# A nanobody against the tRNA splicing endonuclease of Metallosphaera yellowstonensis

Target sequence: MIETDLSHYLINLTSVKEGHYDDIVSKIIDGRIDEITDRLTELATNEENGWNKLVVYLDLRMRGKRLANSNIPNVVSVVDRSDKPTTFVMIASETRPINLVRLIKLLDLSKSLGVNVVLAIVDKYGDVTYYSLEEINLLK

Starting nanobody: EVQLVESGGGQVETGGSLRLSCQASGSISFFFLEAWFRQRPGKEREFVATILSIRGFITYGSSVKGRFTISRDNAKSTVYLQMNSLKPEDTAVYYCYAFGEKISSWGQGTQVTVSS

Structure prediction before any mutation:
């Protein structure tokens, strides 16, 4: 189970159309918005959480992070130079409730993989606030 | 539904200045990206300037850099294009574009004519 999930996940990370968001972000930065307006419309209307993902992707890219799409809904992976995930960034909107079941499952997966978890909160202005999350043990 | 309305176009002599405005009307939305484009006679639409809400990032087309300035007034939901040192080659229909949560929209355009 875990090995199969990891292999599938890693393969999909390297074979995912990561250029989808990377291409859009590159064109925004380069001022070639006219080439992507139809794709921006699709993100706004047809993709679950698509504009929030774009906002976070752009913000992280501008901070110099290497990114990959993931097979996990509403999660973007920060990767090292070998394209190995180092951080899962869960994307949430300030105006919508956070799905705690998905968050807990992400934390469990991150422990298995040795990967950090960050919650990215996108406000109504497109500003992003990041929170580092980890399970703590208070048995002491 | 959001409508973008450009204003401030018109006729001006070479070397003059104009200030274009683009204001959202109808349902109010917040925009992550706003941009100006233009279509010169017989040419395809071309990029002029963009402004992002994130970090105030601004980009200009090479033909207008140093002469045009894009800015935003968030309180009025308005983006501006200050056009200085205008040339006959700047004659075009100027369009604004805005993208944000649940919206991707174009204005209908405003004519700018620069006479010799």

The site is mostly helical. It presents hydrophobic side chains, including target I28, I33, L40, W51 and L58, with a loop bearing target K124 and Y125 alongside. The starting binder covers it with all three CDRs and with framework residues F37, F47 and W106.

Structures and outcomes alike are computed rather than measured, so every statement about binding is a prediction. Numbering runs sequentially along each chain and follows no antibody scheme. All mutations are in the binder, and each design is built on, and compared with, the running best.

## CDR3, CDR1 and the edge of CDR2

Design 1, K102W+S104Y, is predicted to bind far worse than the start. Binder K102 originally lies near the like-charged target R96, and binder S104 hydrogen-bonds to target T41. The mutant cannot be placed reliably, so there are no new contacts to read. One possibility is that the rings are too bulky for this stretch of CDR3.

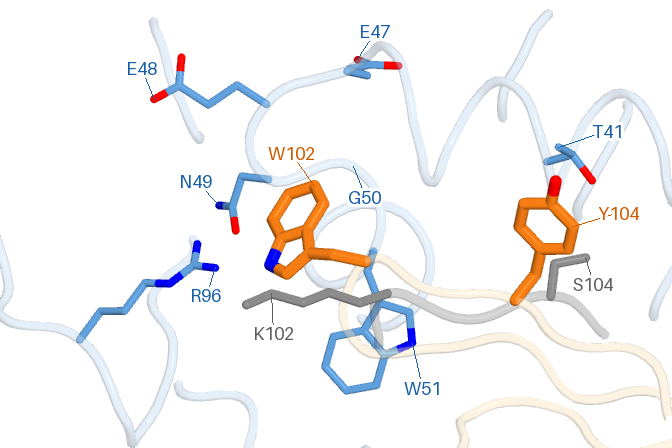
K102W+S104Y near target T41, W51 and R96, with old side chains in gray, new ones in orange and target residues in blue. These views use one predicted model apiece and draw its polar contacts as dashes; only those that persist from model to model count as bonds in the text.

With F30D+I103W, design 2, predicted affinity falls. In CDR1, F30 rests against target K124 and Y125, whereas aspartate only grazes target W51 and K124. Binder position 103 skims target A44 with either side chain. The cost could come from swapping a ring for a charge, or from adding bulk that finds little to touch.

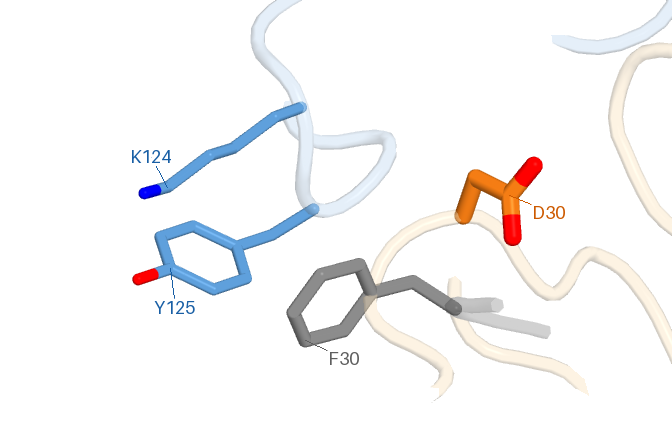
F30D beside target K124 and Y125.

Design 3, R55M+Y97L, is expected to hurt. In CDR2, R55 forms a salt bridge with target D59 and lies along target M62 and R63, while methionine finds no lasting partner. In CDR3, leucine scarcely reaches target T37, where tyrosine covers both target T37 and L40. Either loss could matter.

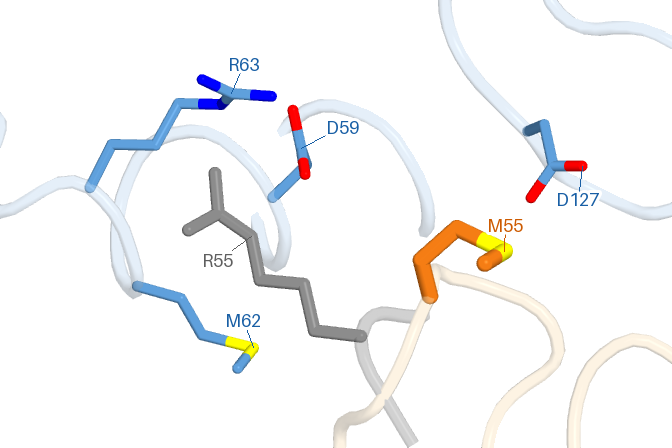
R55M with target D59, M62, R63 and D127.

F30W+G100A, design 4, leaves predicted affinity about level. Binder W30 still leans on target Y125 but gives up target K124, and binder A100 is as marginal to target A44 and W51 as the glycine. The extra size seems to offer little.

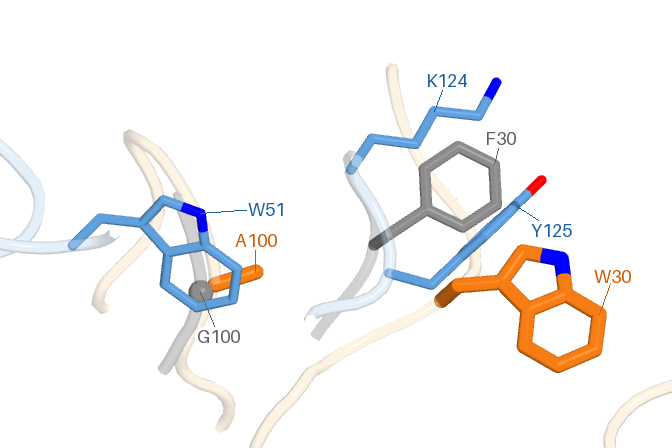
F30W+G100A with target W51, K124 and Y125.

Design 5, F30G+S104A, is also predicted to bind about as well as the start. Removing the ring leaves a faint touch on target K124, and binder A104 stays against target T41 without the hydrogen bond. Neither the ring nor the hydroxyl appears essential.

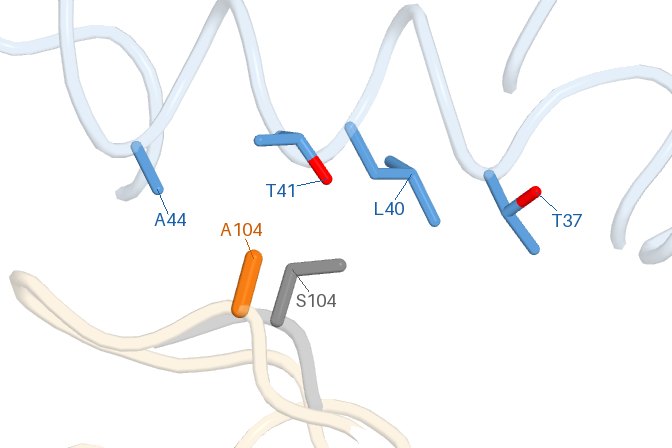
S104A beside target T37, L40, T41 and A44.

Design 6 carries T50Q+R55D and is expected to make little difference. Binder T50 only brushes target I33, while the longer glutamine hydrogen-bonds to the backbone of target I28. Meanwhile binder position 55 loses its salt bridge, and binder S53 its hydrogen bond to the backbone of target Y125. Gains and losses may cancel, or binder R55 may be worth little because it sits near the positive target R63. The start remains the running best.

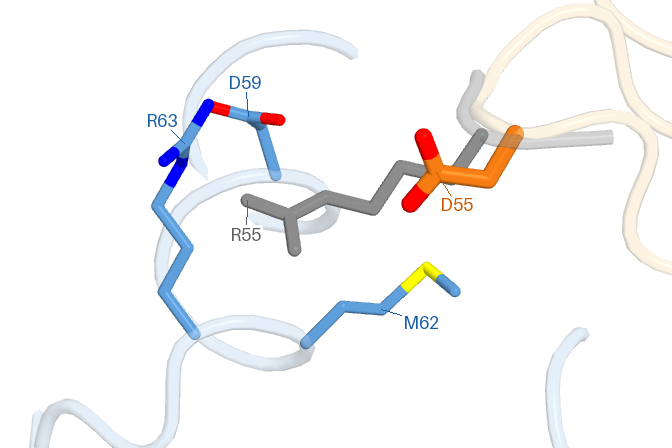
R55D with target D59, M62 and R63.

## Around target W51 and Y125

Design 7, S53K+F99W, is predicted to bind better and becomes the running best. In CDR2, K53 trades serine's hydrogen bond for packing against target Y125 and a salt bridge with target D127. In CDR3, W99 keeps phenylalanine's place among target L40, A44, W51 and L54, and adds a hydrogen bond to the backbone of target L40. Both side chains combine a nonpolar surface with a polar group that finds a partner, so either may account for the gain.

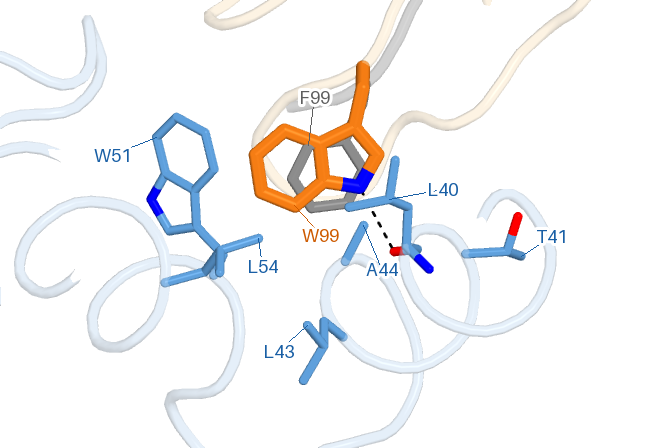
F99W among target L40, A44, W51 and L54.

Predicted affinity rises with design 8, S29K+E101R, and both mutations are carried forward. Binder S29 has no lasting contact, but lysine reaches target Y125. Binder R101 stays against target W51 and forms a salt bridge with target E47, although binder K53 loses its own with target D127. Longer reach in CDR1 and a positive charge beside an acidic stretch of the target are both plausible contributors.

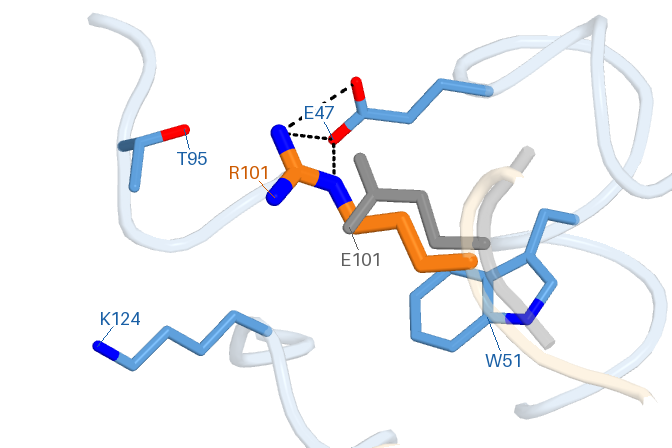
E101R with target E47, W51, T95 and K124.

Design 9, F30G+W99F, brings no clear change in predicted binding and is not kept. Binder G30 replaces ring packing with hydrogen bonds from its backbone to target W51 and the backbone of target K124. Binder F99 loses tryptophan's hydrogen bond but fills the same hydrophobic patch, also touching target L43. Either aromatic seems adequate at 99, unless the glycine masks a loss.

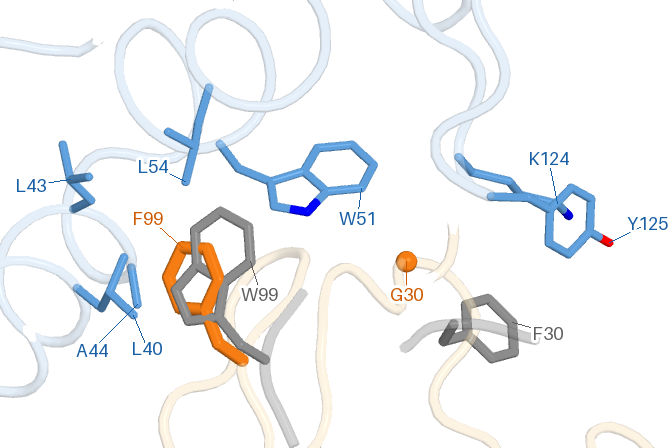
F30G+W99F with target L40, L43, W51, K124 and Y125.

G100M+R101N, design 10, is expected neither to help nor to hurt. Methionine settles against target W51, which glycine hardly reaches. Asparagine also touches that ring but lacks arginine's salt bridge to target E47. The added packing, with the return of the bridge from binder K53 to target D127, may offset the loss. Design 8 stays the running best.

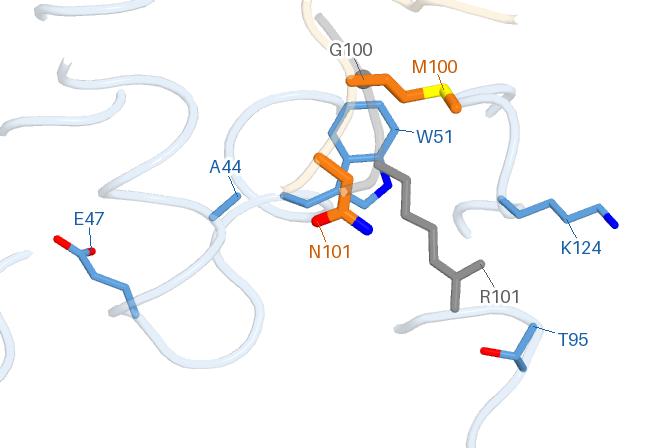
G100M+R101N with target A44, E47 and W51.

## The helical face from target I28 to M62

Design 11, G56N+Y97N, is expected to help and takes over as the running best. Binder position 56, in CDR2, makes no steady contact before or after. Binder Y97 by now only skims target T37, L40 and T41, and asparagine withdraws from them. These direct contacts do not explain the gain. It may be indirect: binder T50 and W99 now meet target I33, and binder F32 meets target W51, though other contacts are lost.

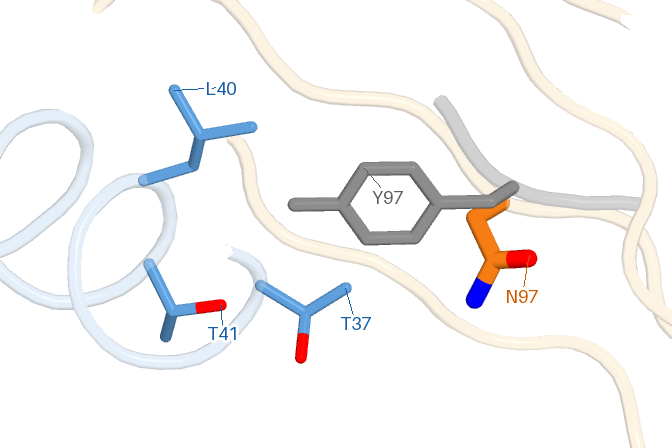
Y97N beside target T37, L40 and T41.

Predicted affinity falls sharply in design 12, K29R+L52E. In the running best, binder K29 lies on target Y125 and binder L52 sits against target I28 and L58, but the mutant has no dependable pose. Lysine to arginine is conservative, so a carboxylate among hydrophobic side chains is the likelier cause, though it is not tested alone.

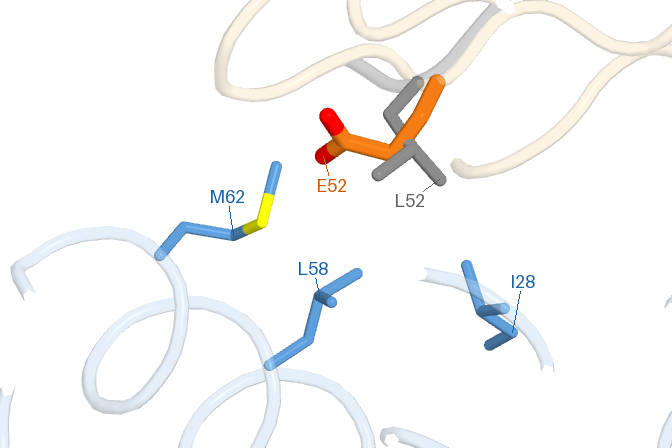
L52E with target I28, L58 and M62.

Design 13, F32L+W99F, is predicted to bind much like the running best, which stands. In CDR1, leucine preserves phenylalanine's contacts with target W51, V55 and L58, suggesting that a hydrophobic side chain suffices without a ring. Binder F99 lies against target T37, L40 and T41, losing tryptophan's reach to target I33 and W51 and its hydrogen bond to target T41. Again the smaller aromatic appears tolerated.

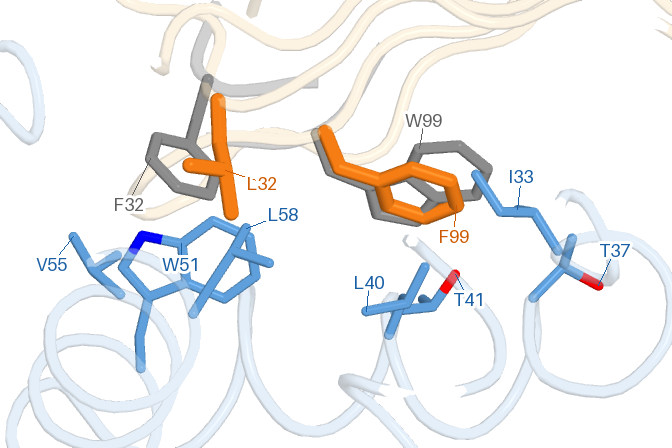
F32L+W99F with target T37, L40, W51, V55 and L58.

R55T+S104D, design 14, is expected to hurt badly. Binder T55 escapes the like charge of target R63 and just grazes target M62, while binder D104 keeps serine's hydrogen bond to target T41. These local changes hardly explain so large a drop. Packing does fail elsewhere, with binder I54, W99 and W106 leaving target M62, W51 and T37 respectively, and a charge held against the helix may be costly to strip of water.

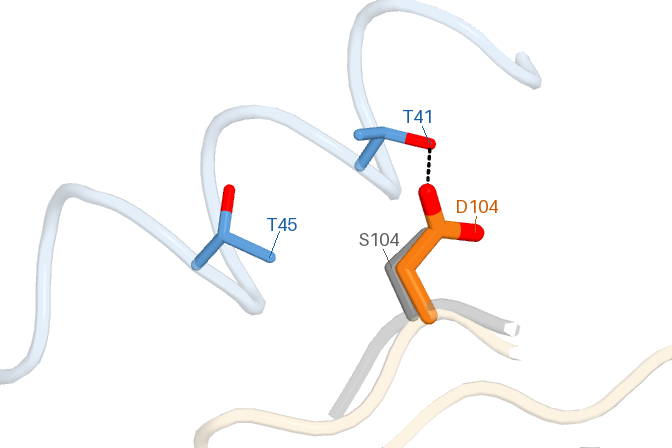
S104D beside target T41 and T45.

Design 15, L33D+T59I, is predicted to bind worse. In CDR1, aspartate abandons leucine's contact with target I33 and hydrogen-bonds to target W51. In CDR2, isoleucine meets target I28 and I33, where threonine rests on target G31. The whole pose shifts, and binder F32 comes off target W51 and V55. A new charge facing a hydrophobic surface may drive the move, but the isoleucine could contribute.

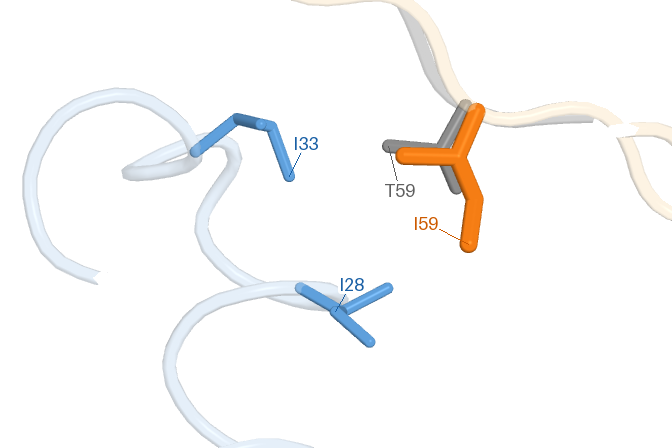
T59I near target I28 and I33, with the old binder laid onto the new pose.

With F57N+I103W, design 16, predicted affinity falls a long way. In CDR2, F57 spans target I29 and M62, and asparagine retains only the latter. Binder W103, like isoleucine, merely brushes target A44 and T45. Lost hydrophobic cover is a reasonable explanation, but I103W also appears in design 2 and may share the blame.

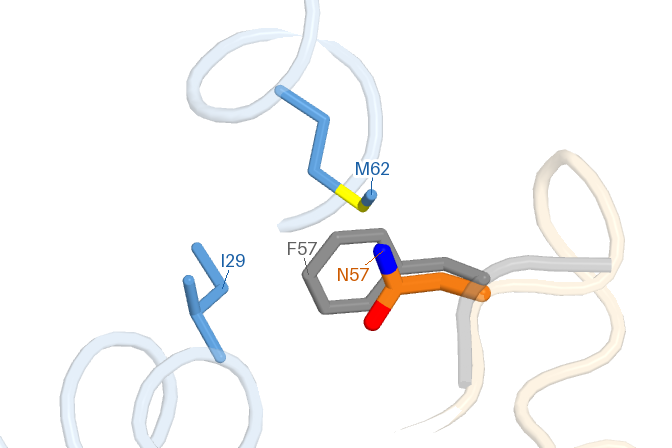
F57N beside target I29 and M62.

## The whole interface

The overall best is design 11, which carries S29K+S53K+G56N+Y97N+F99W+E101R. It is predicted to bind far better than the start, and its interface is modelled with confidence.

Final sequence: EVQLVESGGGQVETGGSLRLSCQASGSIKFFFLEAWFRQRPGKEREFVATILKIRNFITYGSSVKGRFTISRDNAKSTVYLQMNSLKPEDTAVYYCNAWGRKISSWGQGTQVTVSS

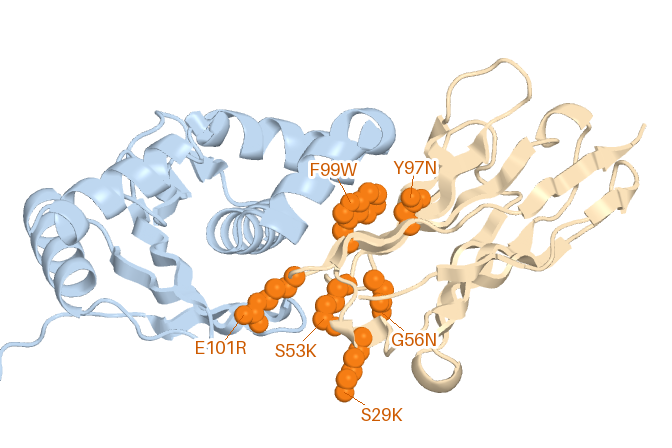
The final complex, with the target in pale blue, the binder in pale orange and side chains that differ from the start as orange spheres.

The predictions favor a binder that lays hydrophobic side chains across the target's helices. Binder F32 covers target W51, V55 and L58, while binder L33, F37, F47 and W99 gather around target I33. Binder L52, I54 and F57 cover the surface formed by target I28, I29, L58 and M62. Leucine appears acceptable at binder position 32, and phenylalanine at 99.

At the rim, they favor long, positive side chains: binder K29 and K53 along target Y125, and binder R101, which in the final model pairs with target E48 and hydrogen-bonds to target T95. Binder position 104 suits a small, neutral residue against target T41. Binder positions 30 and 97 need no ring, and 55 need not form a salt bridge.

The predictions disfavor designs with acidic residues at binder positions 30, 33, 52 or 104, large aromatics at 102 to 104, or a small polar residue in place of F57. Because the mutations come in pairs, each of these preferences is an inference. The broad pattern favored is a hydrophobic centre kept intact, with charges at the edges where they can find partners.